The target is a thioesterase from Pseudomonadota.

Target sequence: MSDAYKTYQGVIYPWHCDHMGHMNVMHYVGKFDEATWSLFSDMGLTGRRMRDEQKGMVAVEQNIQYKGELMAGDVVSVHSEIVKLTDKSATFRHEMRNVETGSIAAITTMTGLYFDRAARKAINLPDDIKAKLQDML

Starting binder: GLSEAVEEFVELAEDADFDEMRDLKEEFAESLSDEGYELIPLAEYLAMDQAERNENFIQVGNFYIINFFEDEDGRRWVIVPR

Computed backbone of the complex, before any changes:
Amino acid sequence: MSDAYKTYQGVIYPWHCDHMGHMNVMHYVGKFDEATWSLFSDMGLTGRRMRDEQKGMVAVEQNIQYKGELMAGDVVSVHSEIVKLTDKSATFRHEMRNVETGSIAAITTMTGLYFDRAARKAINLPDDIKAKLQDML
Amino acid sequence: GLSEAVEEFVELAEDADFDEMRDLKEEFAESLSDEGYELIPLAEYLAMDQAERNENFIQVGNFYIINFFEDEDGRRWVIVPR
């Protein structure tokens, strides 16, 4: 099993929370998005690179399981791993935990499809990126 | 079931171009409707109050977000019960 990477850490603030004091679901989604961007950047598939090459990585499908509430003052982390790889896509798992308790707050599995913006279709992942993804698998 | 329909969509999307994706979206939406589900924009889902979201299935489990890459920004959709 590949090791999970820390791709996000932060604190939950009152403005993340609804009137019941629990983090709103939009911020779970947003923090998973931040973790995804961090993971791509670590692999060398940066926003600048993709823009310059007219490429993109599109999360064609994402499943989220909410496991526990988070409240203002909680410290959260996200750890990520690659769980599946094809020629054109990678599937990532992100696990969000409350750092202080160790409890799982949410899990997401995302399938990112590598996309050629000029041709408007999915294409094979770059060789350097695929090699890094395979090392992480 | 719902998970199988989503898995099939993902497999087909891997080989779809932009025009094929529009057709695939239509077929997928119809399949979801036959199963009692619909797609709504993520932004609309997130604007609902918590009680409404809980009534619309997505509180504990298979919360799916789908992107059909129909435009440059890649609008995201949520599968909810009808």
């Amino acid at each position: 099993m590949s090791d999970a990477y820390k791709t996000y850490q932060g604190v939950i603030y009152p403005w993340h929370c609804d009137h019941m004091g629990h983090m709103n679901v939009m911020h779970y989604v947003g923090k998973f998005d931040e973790a995804t961007w961090s993971l791509f950047s670590d692999m060398g598939l940066t926003g600048r690179r993709m823009r310059d090459e007219q490429k993109g990585m599109v999360a064609v499908e994402q499943n989220i399981q909410y496991k526990g509430e988070l409240m203002a003052g909680d410290v959260v982390s996200v750890h990520s791993e690659i769980v599946k790889l094809t020629d054109k896509s990678a599937t990532f798992r992100h696990e969000m935990r409350n750092v202080e308790t160790g409890s799982i707050a949410a899990i997401t599995t995302m399938t990112g499809l590598y996309f050629d913006r000029a041709a408007r279709k999915a294409i094979n992942l770059p060789d350097d990126i695929k090699a890094k993804l395979q090392d992480m698998l | 079931g719902l998970s199988e329909a989503v898995e099939e969509f993902v497999e087909l999307a891997e080989d779809a171009d932009f025009d094929e994706m529009r057709d695939l979206k239509e077929e997928f939406a119809e399949s979801l409707s036959d199963e009692g589900y619909e797609l709504i924009p993520l932004a609309e889902y997130l604007a609902m109050d918590q009680a409404e979201r809980n009534e619309n299935f997505i509180q504990v489990g298979n919360f799916y977000i789908i992107n059909f890459f129909e435009d440059e920004d890649g609008r995201r959709w949520v599968i909810v019960p009808r």

All structures and effects below are model predictions, plausible but never checked by experiment.

The first trial changed the binder's D to E at position 15, I to H at 65, I to R at 66 and N to M at 67, and was predicted to be highly damaging. No reliable pose emerged. Positions 65 to 67 had lain in a strand that paired with the target's backbone at Q62 and V60, so rewriting them together may have upset that pairing.

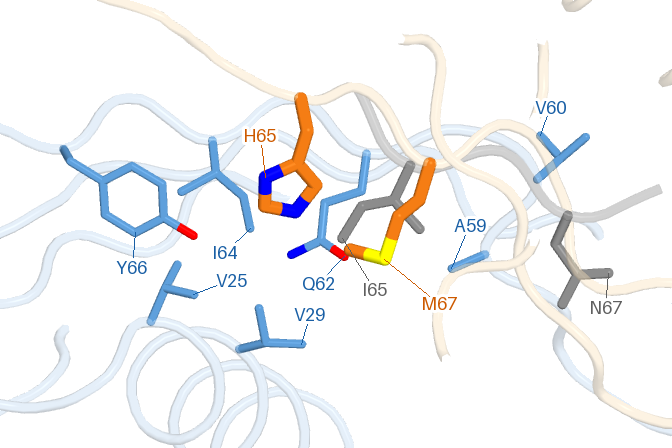
I to H at 65 and N to M at 67 overlaid on the earlier pose near target V29, V60 and Q62, with old side chains gray, new ones orange and target residues blue. Only one of the repeated predictions is pictured each time, with dashes for its possible hydrogen bonds; the text counts only contacts that most of the models share.

A to V at position 16, G to F at 61 and I to N at 65 gave a large predicted loss. The binder shifted, and N65 kept neither the isoleucine's contact with target V29 nor its backbone bond to Q62. A polar amide probably suited this greasy spot poorly, though replacing the flexible glycine could also have mattered.

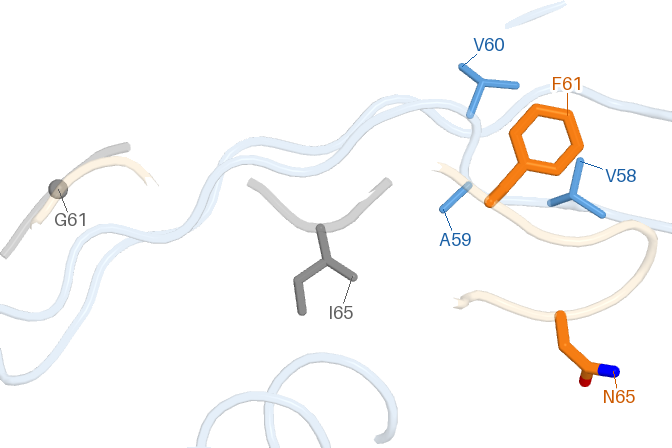
I to N at 65 and G to F at 61 near target V58, A59 and V60, with the old binder overlaid on the new pose.

Q to D at position 59, E to D at 72 and R to L at 76 were predicted to be neutral together. Position 72 traded a backbone hydrogen bond to target R117 for a salt bridge with R120, while position 76 lost its salt bridge with target D33. These effects may have cancelled, and the starting design remained the incumbent.

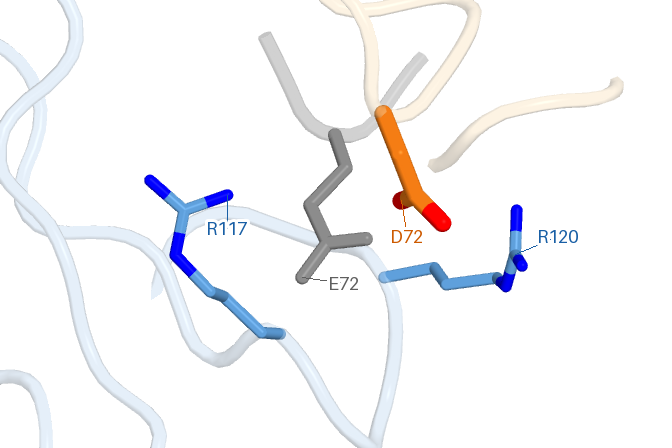
E to D at 72, with target R117 and R120.

Alone, R to L at position 76 was expected to hurt. Leucine could not pair with the target's acidic D33 and found no other lasting contact, suggesting that the previous trial's other mutations had masked a cost.

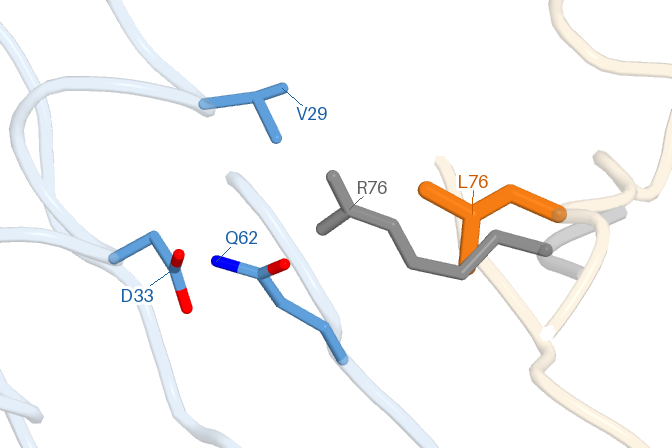
R to L at 76, with target V29, D33 and Q62.

N to L at position 67 was predicted to be strongly deleterious. The asparagine had rested against target V58 and made a backbone bond to V60, whereas the leucine sat by N63. Target I64 now paired with binder I66 instead of F63, as though the strand had slipped out of register.

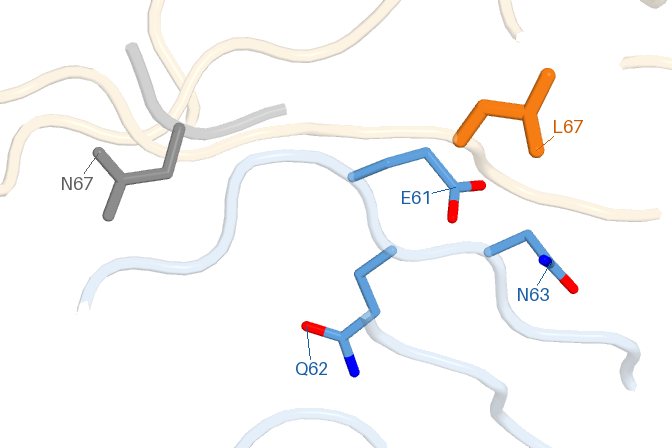
N to L at 67 near target E61, Q62 and N63, with the old binder overlaid on the new pose.

The next trial combined V to K at position 6, F to R at 9, E to R at 14 and V to I at 60, for a steep predicted loss. In the first helix, V6 had touched target E61, F9 had touched V60, and E14 had hydrogen-bonded to T86 and S89. All this vanished in a different pose, with binder I60 against target V25 and Y66. The added positive charge may have been unwelcome near target K88.

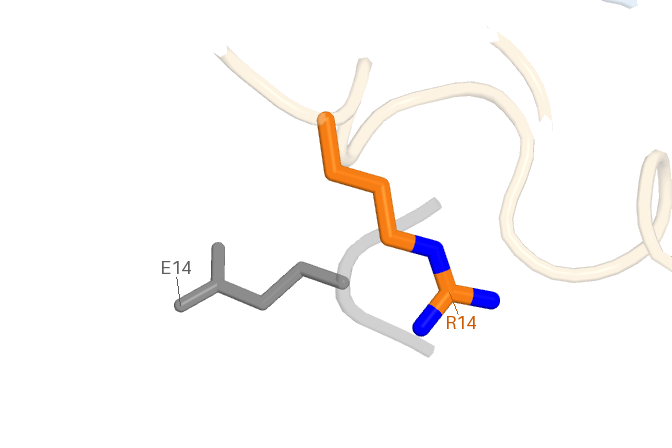
E to R at 14, with the old binder overlaid on the new pose and no target residue near enough to draw.

F to I at position 9, A to W at 16 and I to K at 65 were expected to hurt badly. The model could not place the binder with confidence. A charge beside target V29 was one plausible cause, and the loss of the ring against target V60 another.

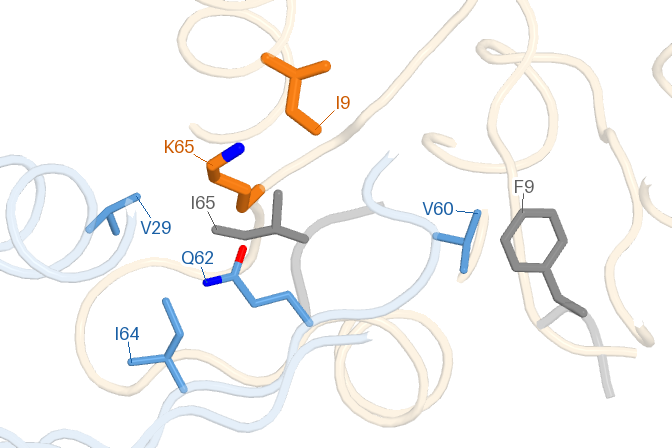
I to K at 65 and F to I at 9, with target V29, V60, Q62 and I64.

R to Q at position 76 was predicted to be damaging. Glutamine, though polar, made no stable contact in place of the salt bridge to target D33. Taken with the leucine result, this pointed to the positive charge as the useful feature.

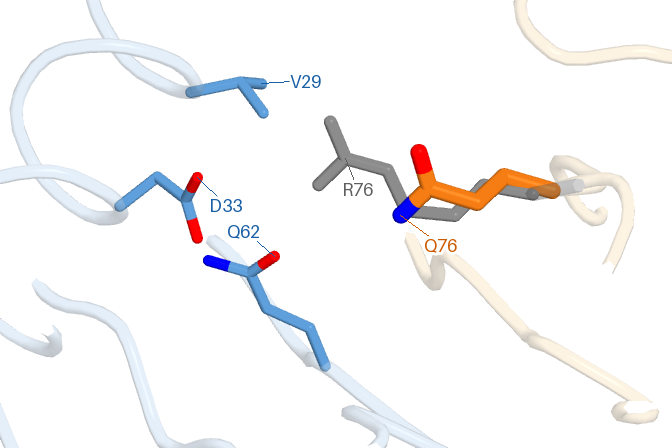
R to Q at 76, with target V29, D33 and Q62.

I to F at position 65 produced a predicted loss. Phenylalanine kept the contacts with target V29 and Q62 and also reached I64, but binder F63 stopped packing against that same residue. The larger ring may have crowded its neighbour.

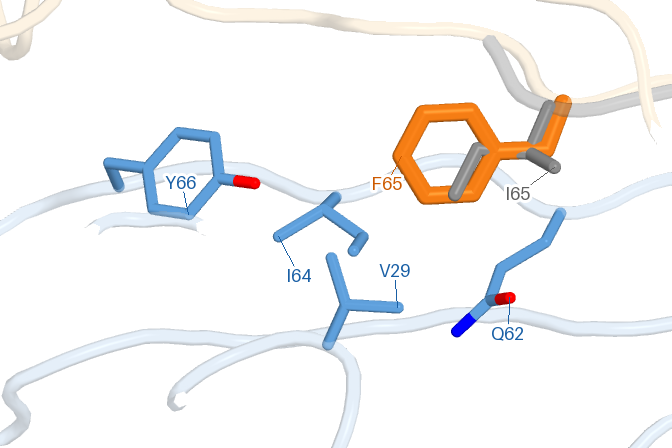
I to F at 65, with target V29, Q62, I64 and Y66.

A to S at position 13, E to A at 14, A to D at 16 and I to E at 65 were predicted to be severely deleterious. No dependable pose was found. Alanine could not supply E14's hydrogen bonds to target T86 and S89, and position 65 again brought a charge toward target V29, but neither effect was isolated.

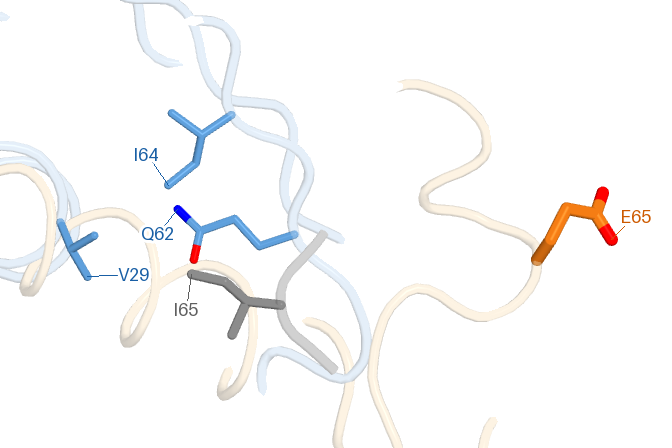
I to E at 65 overlaid on the earlier pose, with target V29, Q62 and I64.

N to F at position 67 was expected to hurt. The residue retained its contact with target V58 and its backbone bond to V60, and additionally touched A59, so the contacts did not explain the loss. Since leucine had fared even worse, size alone was an unlikely reason.

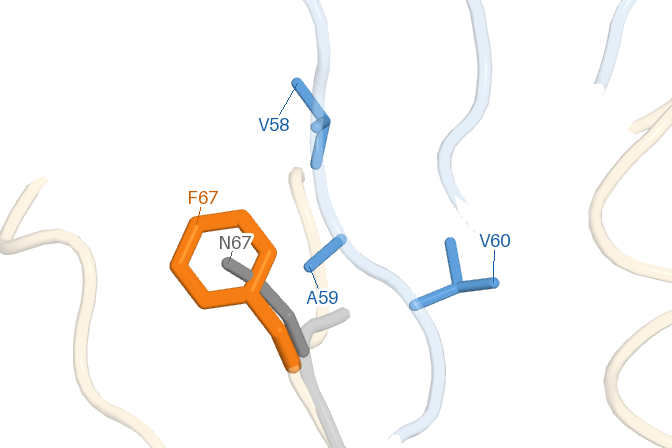
N to F at 67, with target V58, A59 and V60.

F to N at position 9 was predicted to be very damaging, and left no credible pose. The phenylalanine had lain against target V60. A small amide probably could not replace that hydrophobic surface, or any support the ring gave the binder's own fold.

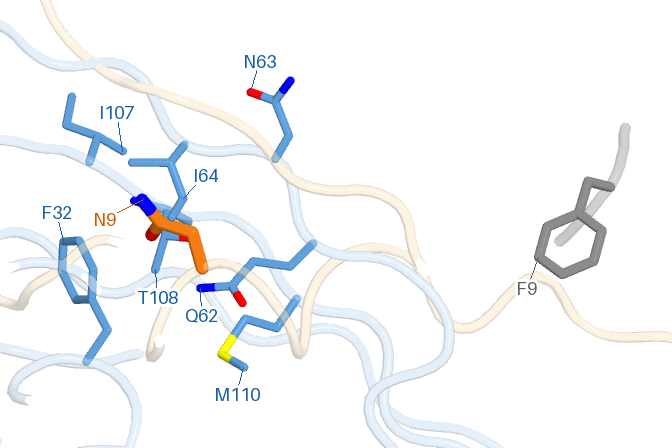
F to N at 9 overlaid on the earlier pose, with target residues including F32, Q62, N63 and I64.

V to H at position 6, V to K at 10 and F to Y at 18 gave a predicted loss. Positions 6 and 10 still touched target E61, and position 18 kept its packing and backbone bond with target R120. The contacts offered no explanation, although notably the lysine formed no salt bridge with E61.

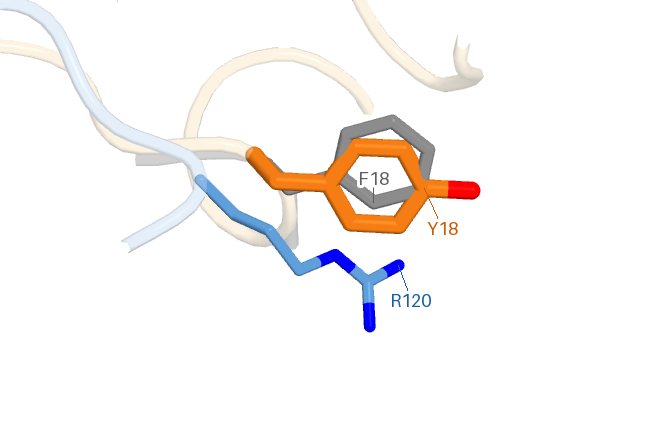
F to Y at 18, with target R120.

F to L at position 63 was predicted to be beneficial, and this variant became the incumbent. Leucine preserved the backbone bond to target I64 and the packing against I64 and Y66, while binder N62 gained contact with target N63. A smaller hydrophobic side chain may have let this end of the strand settle more comfortably.

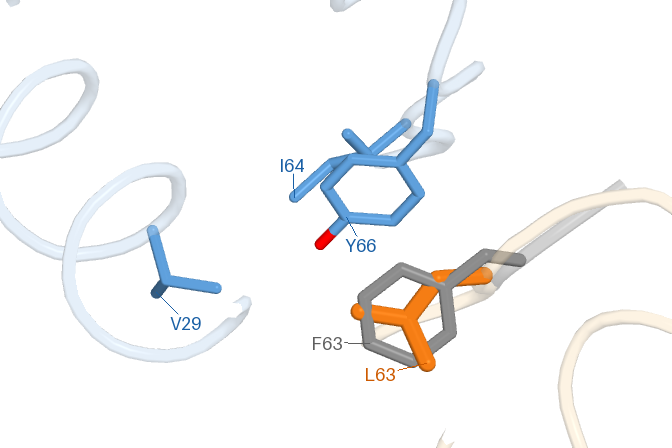
F to L at 63, with target V29, I64 and Y66.

F to Y at position 18, L to K at 46 and N to E at 62 were expected to help, and all were carried forward. Y18 stayed on target R120 but no longer touched F115, K46 still lay against M26, and E62 kept the hydrogen bond to N63. Elsewhere, binder L42 and Y45 met target M26, and binder G61 formed a backbone bond with Y66. The gain may have come from this broader fit, with no single mutation shown to be responsible.

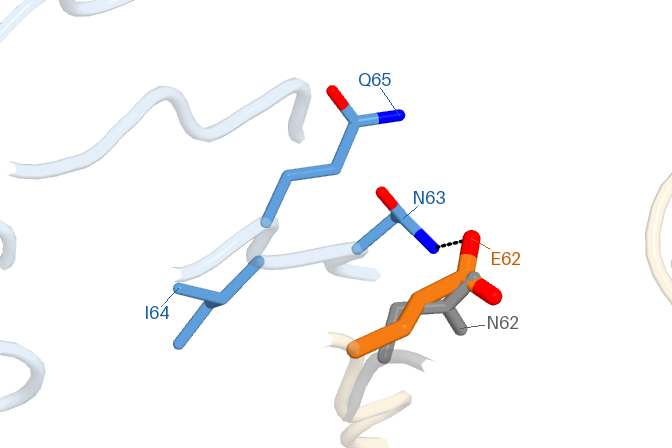
N to E at 62, with target N63, I64 and Q65.

L to Y at position 42, A to E at 43, V to S at 60 and F to Y at 69 were predicted to be advantageous, giving a new incumbent. Y42 reached target V29 as well as M26, and Y69 kept its place against V58, V60, L113 and F115. Binder E43 and S60 made no lasting target contact, while binder Q50 and R53 gained hydrogen bonds to target N24. Fuller coverage of the target's helix was a plausible reason, though the mutations shared the credit.

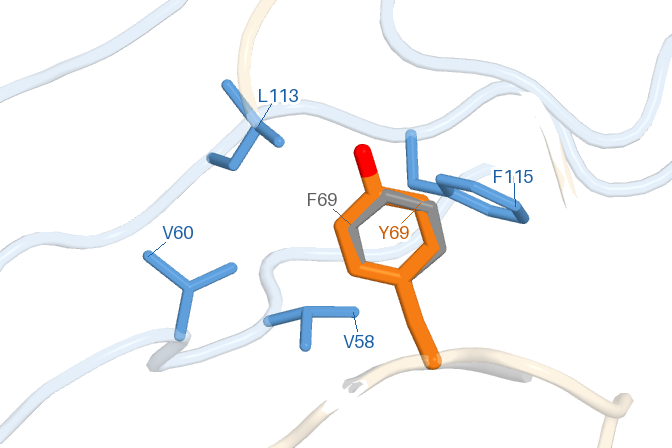
F to Y at 69, with target V58, V60, L113 and F115.

N to V at position 54, G to L at 61, I to T at 65 and N to I at 67 brought a heavy predicted loss. Valine could not reproduce N54's hydrogen bonds to target D18 and the backbone of M23 and V25. Positions 61, 65 and 67 lost their backbone bonds to target Y66, Q62 and V60, respectively, so both the helix and the strand appeared to have loosened.

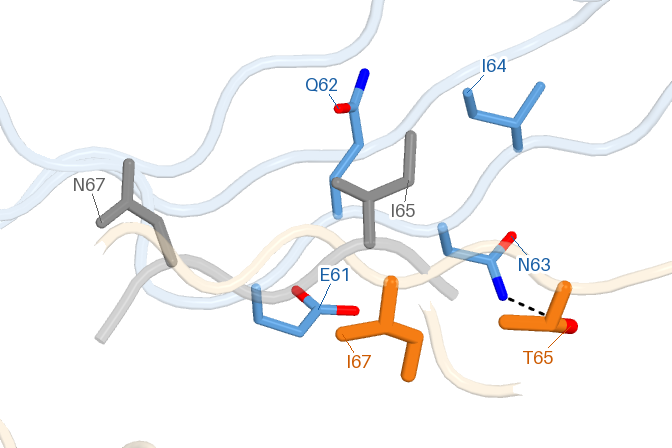
I to T at 65 and N to I at 67 near target E61 to I64, with the old binder overlaid on the new pose.

R to T at position 75 was predicted to be tolerated, with no clear gain, and was not kept. Neither residue had a stable contact with the target, and a few contacts came and went elsewhere.

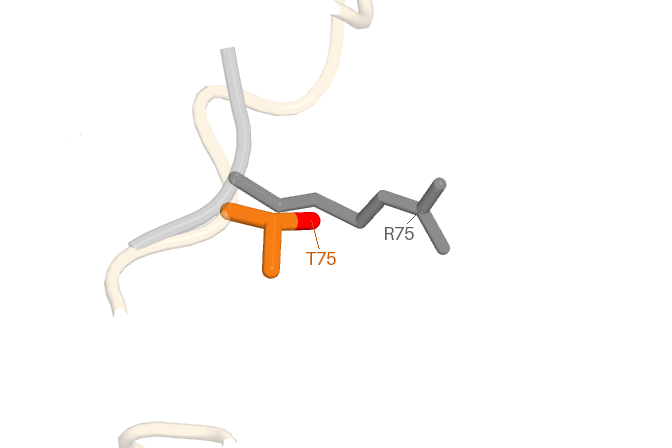
R to T at 75, with no target residue near enough to draw.

The best design was therefore the incumbent from the sixteenth trial, a large predicted gain over the start. It carried Y18, Y42, E43, K46, S60, E62, L63 and Y69.

Final binder: GLSEAVEEFVELAEDADYDEMRDLKEEFAESLSDEGYELIPYEEYKAMDQAERNENFIQSGELYIINFYEDEDGRRWVIVPR

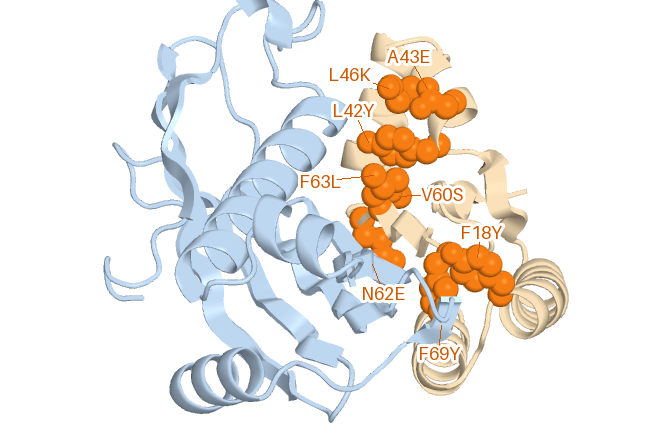
The final complex, with the target pale blue, the binder pale orange and the side chains that differ from the start as orange spheres.

Overall, the predictions favored a binder strand paired with the target's backbone from V60 to Y66, with G at binder position 61, L at 63, I at 65 and N at 67. They favored tyrosines at 42 and 45 over the target's V25, M26 and V29 patch, and an aromatic ring at 69 against V58, V60, L113 and F115. The best design's polar anchors included E14 to target T86 and S89, D15 to K88, N54 to D18 and R76 to D33. The predictions argued against an uncharged residue at 76 without compensation, L or F at 67, a bulky ring at 65, and a polar residue at 9, even though F9 had no steady target contact in the final model. Polar or charged residues at 65 also looked unfavorable, but were only tried alongside other mutations.